User: The target is the carrier domain of cyclosporin synthetase SimA from Tolypocladium inflatum.

Target sequence: APRNETEAAICDEFETILGVKVGITDNFFELGGHSLLATKLAARLSRRMGLRISVKDLFDDPVPVSLAGKLEQQQ

Starting antibody Fv, numbered sequentially along each chain (H: for heavy, L: for light): VH: EVQLVESGGGLVQPGRSLRLSCTASGFTFSEKDMDWVRQAPGKGLEWVAEINTELNEYHTEYAESVKGRFTISRDDSKSIVYLQMNSLRTEDTALYYCTRLSYDESTPLGGVYFDVWGKGTTVTVSS VL: DIQMTQSPSSVSASVGDRVTITCRASQSNSFGLNWYQQKPGKAPKLLIYKATTLQSGVPSRFSGSGSGTDFTLTISSLQPEDFASYFCQQYYNNKVTFGGGTKVEME

Expert: All the structures and outcomes here are computed predictions, and none has been checked by experiment.

User: If we make H:Asp33Tyr, do we lose affinity?

Expert: Yes, predicted affinity falls. The change replaces a small acid in CDR-H1 with a neutral aromatic ring. Neither version is placed reliably on the target, so no contact explains the loss. The starting design stays as the template, the best design so far.

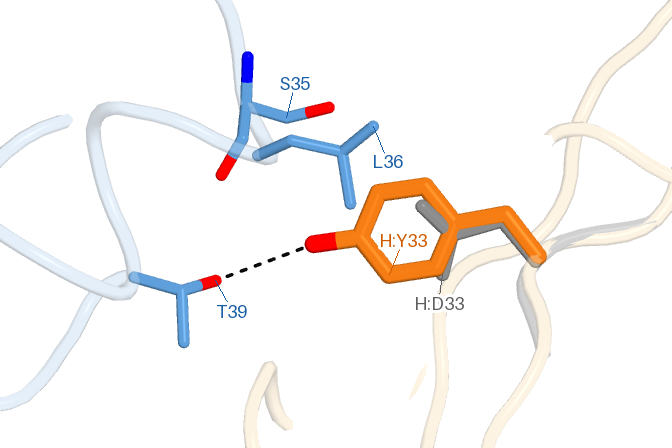
H:Asp33Tyr near target Ser35, Leu36 and Thr39, with the template laid onto the variant's pose, the old side chain in gray, the new in orange and target residues in blue. In every panel, a dashed line is a polar contact in that particular model; a bond that most other predictions lack is treated as absent in the text.

User: Is the variant with L:Ser30Arg and L:Asn94Ser better, worse or the same as the template?

Expert: Worse, by prediction. CDR-L1 gains a long, positive side chain while CDR-L3 trades an amide for a hydroxyl. The binding mode is uncertain before and after, and the two effects cannot be separated.

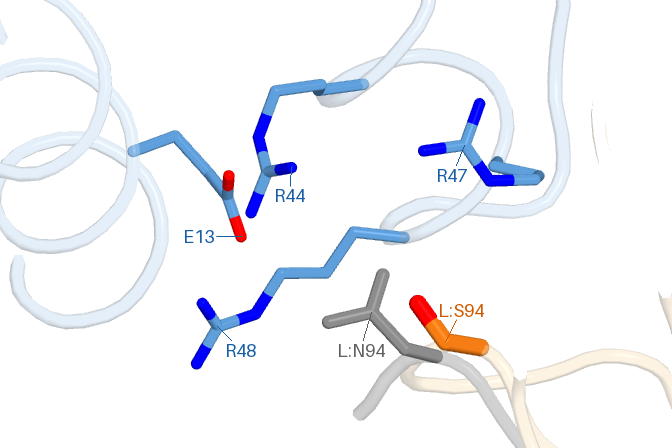
L:Asn94Ser with target Glu13, Arg44, Arg47 and Arg48.

User: Would L:Ser30Trp with L:Lys50Leu be a gain or a loss for binding?

Expert: A predicted loss. The pair makes CDR-L1 and CDR-L2 more hydrophobic and removes a positive charge, but yields no well-defined complex from which to read a cause.

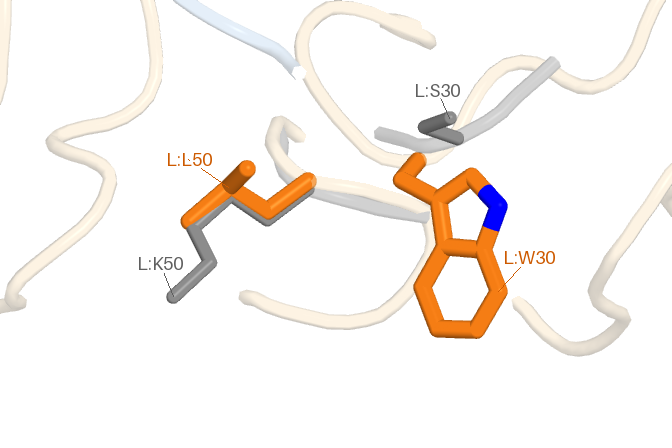
L:Ser30Trp and L:Lys50Leu, with the template laid onto the variant's pose and no target residue close enough to draw.

User: Hypothetically, would L:Tyr92Lys make this binder worse or better?

Expert: Worse, as modelled. An aromatic ring in CDR-L3 gives way to a flexible, charged chain. Where either meets the target is unresolved.

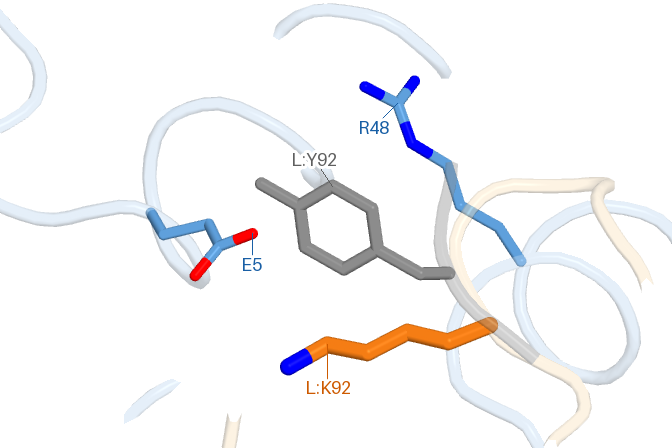
L:Tyr92Lys with target Glu5 and Arg48.

User: Do we lose affinity with H:Tyr103Gln?

Expert: Yes, it is expected to fall. Glutamine can still form hydrogen bonds from CDR-H3 but lacks tyrosine's broad, flat surface. Without a trustworthy pose, that difference cannot be tied to a contact.

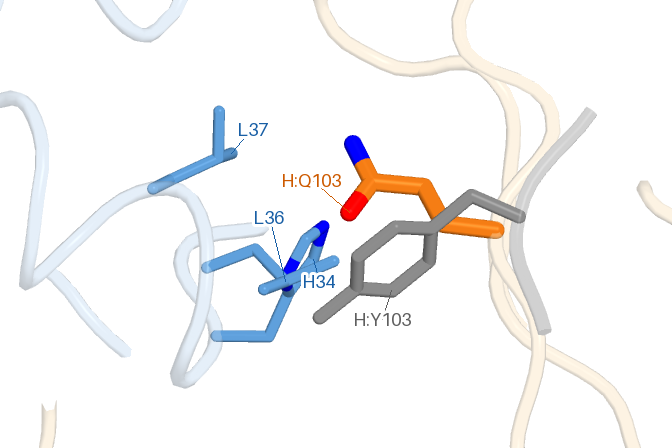
H:Tyr103Gln near target His34, Leu36 and Leu37, with the template laid onto the variant's pose.

User: How does H:Asn56Trp compare with the template: better, worse or the same?

Expert: It is predicted to be worse. A small polar residue in CDR-H2 becomes a bulky aromatic one, and the antibody's placement remains too doubtful to say why that hurts.

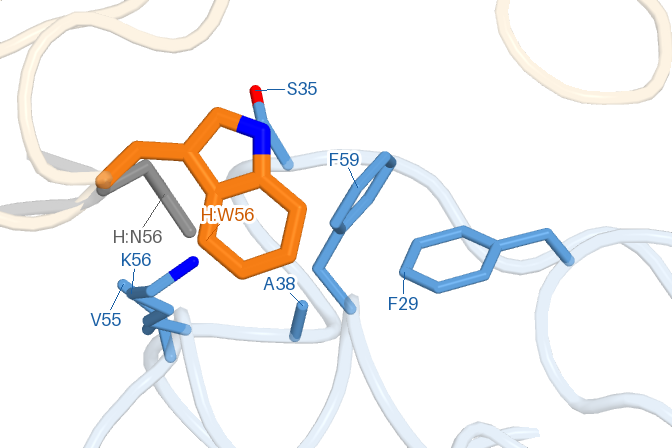
H:Asn56Trp near target Phe29, Ser35, Ala38, Val55, Lys56 and Phe59, with the template laid onto the variant's pose.

User: Would L:Asn93Glu be a gain or a loss?

Expert: A computed loss. This CDR-L3 side chain grows longer and takes on a negative charge. Neither design offers dependable contacts to interpret.

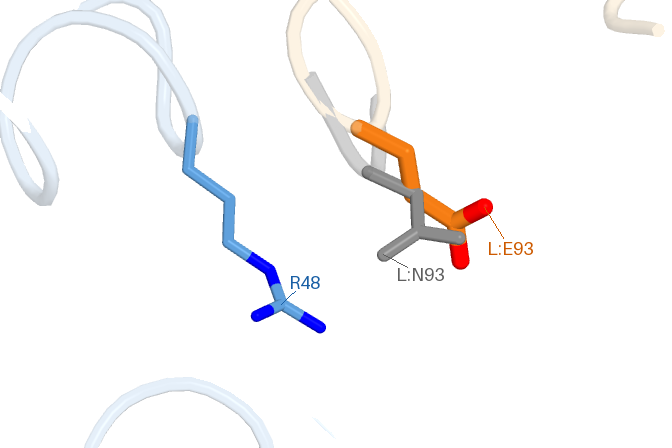
L:Asn93Glu with target Arg48.

User: Would H:Leu55Tyr make binding worse or better?

Expert: Worse, according to the prediction. Tyrosine is larger and more polar than the CDR-H2 leucine it replaces, but the docking is again unsettled and the cause is unclear. The starting design is still the template.

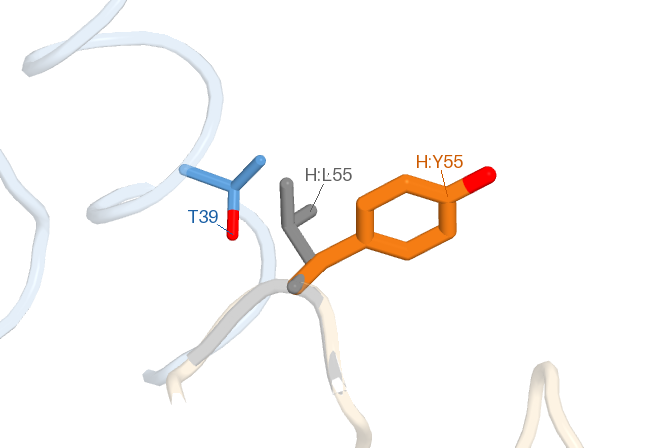
H:Leu55Tyr near target Thr39, with the template laid onto the variant's pose.

User: If we make H:Glu57Asp, do we lose affinity?

Expert: No, predicted affinity rises sharply, and this variant becomes the template. The antibody now has a defined pose, with H:Asp33 forming a salt bridge to target Arg47. Yet H:Asp57 itself makes no consistent contact with the target, so direct contacts do not explain its effect. Aspartate keeps the charge and is one methylene shorter, which may favor a CDR-H2 shape that lets neighboring residues engage.

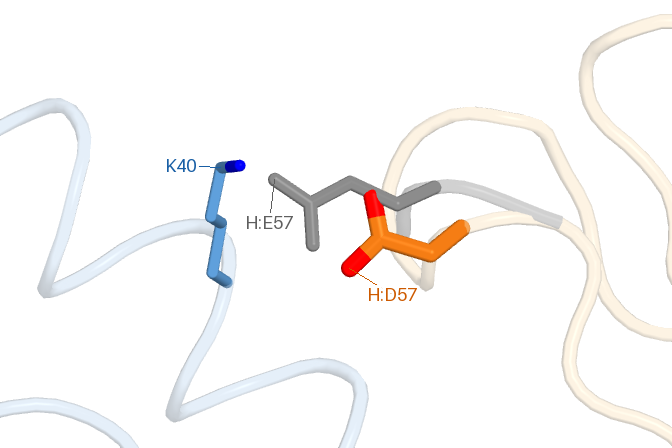
H:Glu57Asp with target Lys40.

User: Is H:Asp104Asn better, worse or the same as this new template?

Expert: About the same in predicted binding. Acid or amide, this CDR-H3 residue only grazes target Arg52. Its neighbor H:Glu105 gains a salt bridge to that arginine, perhaps making up for the charge removed. The template keeps H:Asp104.

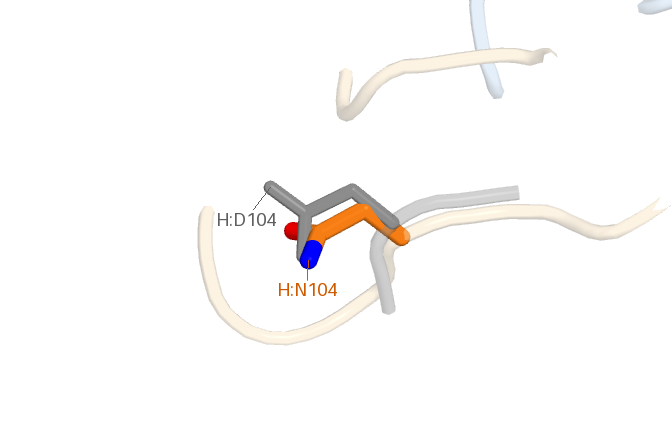
H:Asp104Asn, with no target residue near enough to draw.

User: Would H:Tyr103Ile together with L:Phe31Met be a gain or a loss?

Expert: A large predicted loss. In the template, H:Tyr103 rests against target Ser46 and Arg52, while L:Phe31 in CDR-L1 nestles among target Met49, Leu51, Leu71 and Gln75. In the variant the antibody shifts, taking the isoleucine to target His34 and Leu36 and the methionine to target Gly32.

Target Arg47 loses its salt bridge with H:Asp33 and its packing with H:Asn52, and H:Leu55 leaves target Lys40. The rings may help hold the pose, though this round cannot divide the blame between them.

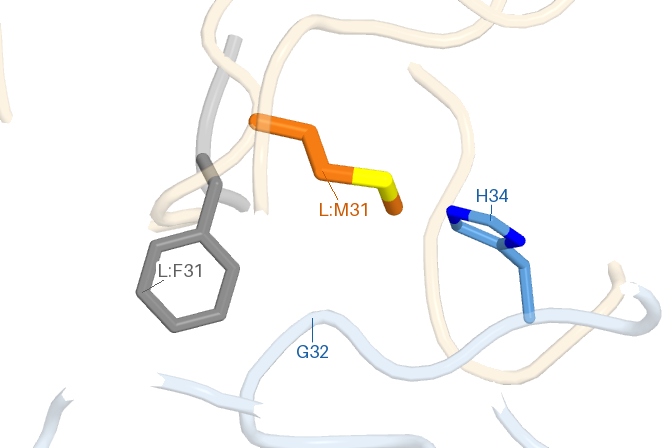
L:Phe31Met near target Gly32 and His34, with the template laid onto the variant's pose.

User: Suppose we make L:Asn93Tyr. Is the binder worse or better?

Expert: Far worse, as computed. L:Asn93 holds target Arg48 through backbone-to-backbone hydrogen bonding and a further hydrogen bond. With tyrosine, the complex no longer has a reliable arrangement. The ring probably cannot fit the close polar pairing that the small amide allows.

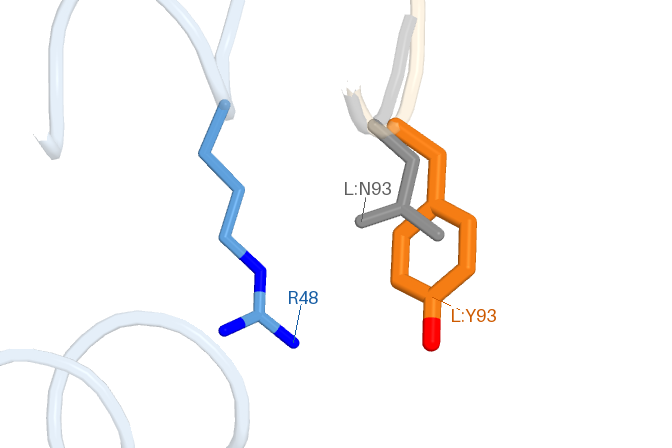
L:Asn93Tyr near target Arg48, with the variant laid onto the template's pose.

User: Does L:Phe31Val cost us affinity?

Expert: Yes, modelled affinity falls. Phenylalanine covers the largely hydrophobic patch of target Met49, Leu51, Leu71 and Gln75, whereas valine ends up against target Gly32 in a different pose. Since valine is also nonpolar, the patch seems to need size and a flat shape as well. That would fit the earlier methionine variant too.

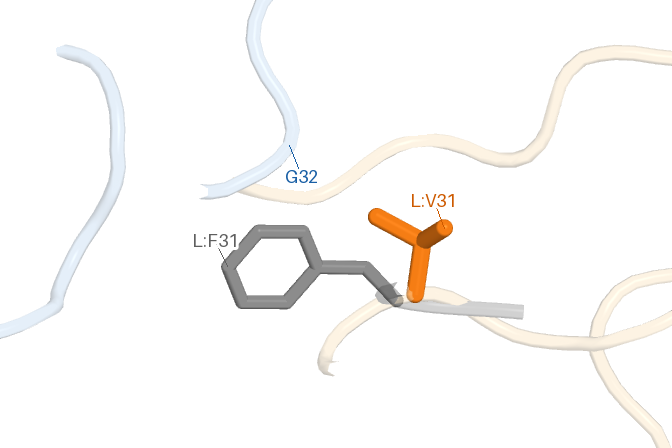
L:Phe31Val near target Gly32, with the template laid onto the variant's pose.

User: Is the H:Gly110Ala variant better, worse or the same?

Expert: Much worse, the prediction says. H:Gly110 in CDR-H3 hydrogen bonds through its backbone to the backbone of target Arg52, and with alanine no dependable pose remains. The added methyl may obstruct that close approach, or the loop may need backbone angles that only glycine adopts easily.

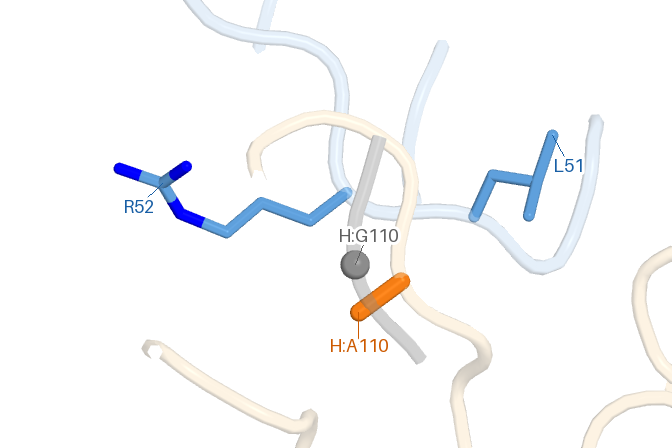
H:Gly110Ala with target Leu51 and Arg52.

User: Would H:Leu55Trp plus H:Asn56Tyr be a gain or a loss?

Expert: A heavy loss in predicted binding. In the template, H:Leu55 lies against target Thr39 and Lys40, and H:Asn56 hydrogen bonds to target Arg47. With both enlarged, the antibody's position becomes uncertain. The rings plausibly crowd CDR-H2 against this helix, but neither change is tested alone here.

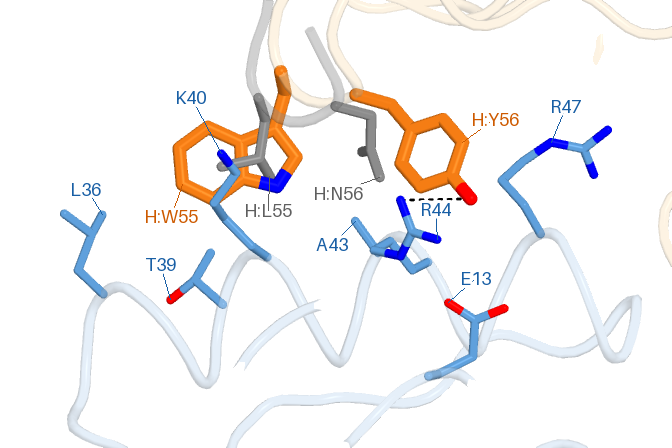
H:Leu55Trp and H:Asn56Tyr with target Glu13, Leu36, Thr39, Lys40, Ala43, Arg44 and Arg47.

User: Hypothetically, would L:Ser30Thr with L:Tyr91Leu make binding worse or better?

Expert: Better, by prediction, and both changes join H:Glu57Asp in the template. L:Thr30 only brushes target Gln75, as serine does, and L:Leu91 in CDR-L3 sits against target Arg47 and Gly50, as tyrosine does.

The new contacts arise nearby. L:Ser28 gains a backbone hydrogen bond to target Gln75, and L:Tyr92 settles against target Glu5 and Met49. This suggests that the light-chain loops seat more closely, although neither change can take the credit alone.

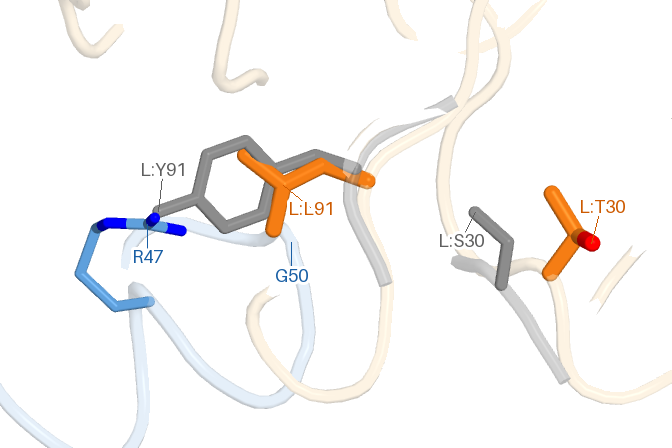
L:Tyr91Leu and L:Ser30Thr with target Arg47 and Gly50.

User: If we now make L:Leu91Gln, do we lose affinity?

Expert: Yes, predicted affinity drops steeply, so leucine stays. Where leucine presses against target Arg47 and Gly50, glutamine only skims those residues and Met49, and L:Tyr92 loses its contact with target Glu5. Glutamine is similar to leucine in size but polar. The position therefore appears to need a nonpolar surface, which leucine and the tyrosine ring both supply.

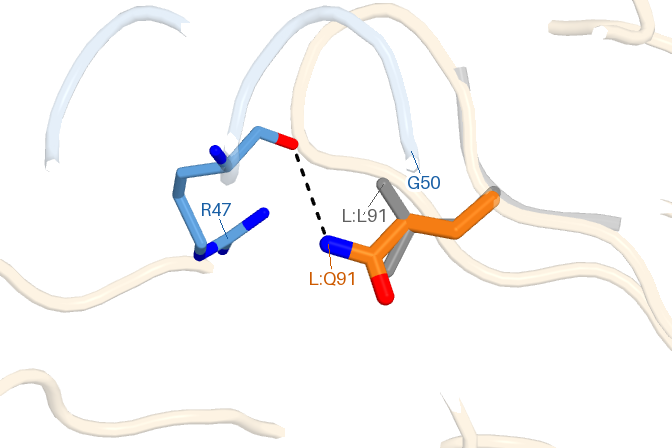
L:Leu91Gln with target Arg47 and Gly50.

User: Which design ranks best overall?

Expert: The one carrying H:Glu57Asp, L:Ser30Thr and L:Tyr91Leu. It is predicted to bind far better than the starting design, with moderate confidence in its modelled interface.

Its sequence is: VH: EVQLVESGGGLVQPGRSLRLSCTASGFTFSEKDMDWVRQAPGKGLEWVAEINTELNDYHTEYAESVKGRFTISRDDSKSIVYLQMNSLRTEDTALYYCTRLSYDESTPLGGVYFDVWGKGTTVTVSS VL: DIQMTQSPSSVSASVGDRVTITCRASQSNTFGLNWYQQKPGKAPKLLIYKATTLQSGVPSRFSGSGSGTDFTLTISSLQPEDFASYFCQQLYNNKVTFGGGTKVEME

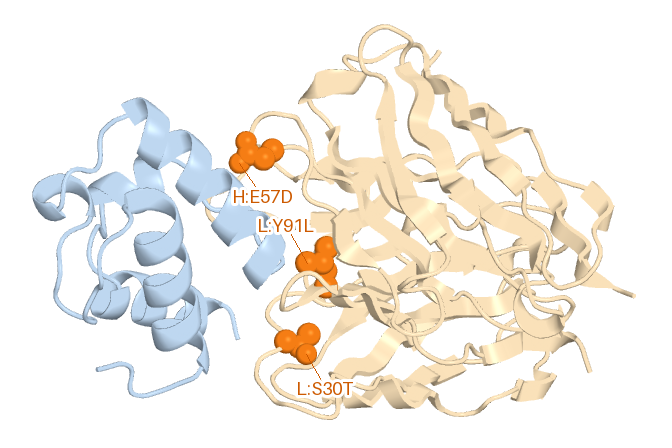
The whole final complex, with the target in pale blue, the binder in pale orange and the side chains that differ from the start as orange spheres.

User: What does this target want from a binder?

Expert: The predictions favor a binder that grips the target's helix end and following loop, from Ser46 to Ile53. Target Arg47 is met by acids, H:Asp33 and H:Glu50, and by nonpolar packing from H:Leu101 and L:Leu91. Small residues make the backbone hydrogen bonds: L:Asn93 with target Arg48, and H:Gly110 with target Arg52. The ring of H:Tyr103 covers target Ser46 and Arg52.

Around target Met49, Leu51, Ile53 and Leu71, they favor hydrophobic cover, supplied by the rings of L:Phe31 and L:Tyr92 and the aliphatic chains of H:Leu109 and H:Val112. At the edges, H:Leu55 lies along target Thr39, Lys40 and Ala43, while L:Ser28, L:Asn29 and L:Lys50 hydrogen bond to target Gln75, Glu5 and Gln74, respectively. Several of these positions are never varied, so their roles rest on the modelled structure alone.

The predictions also favor the shorter acid at H:57, despite its lack of steady contact, and L:Thr30 paired with L:Leu91. They argue against enlarging H:Gly110 or L:Asn93, putting bulky rings at H:55 and H:56, giving up the acid at H:33 or the rings at L:31, L:92 and H:103, and placing a polar amide at L:91.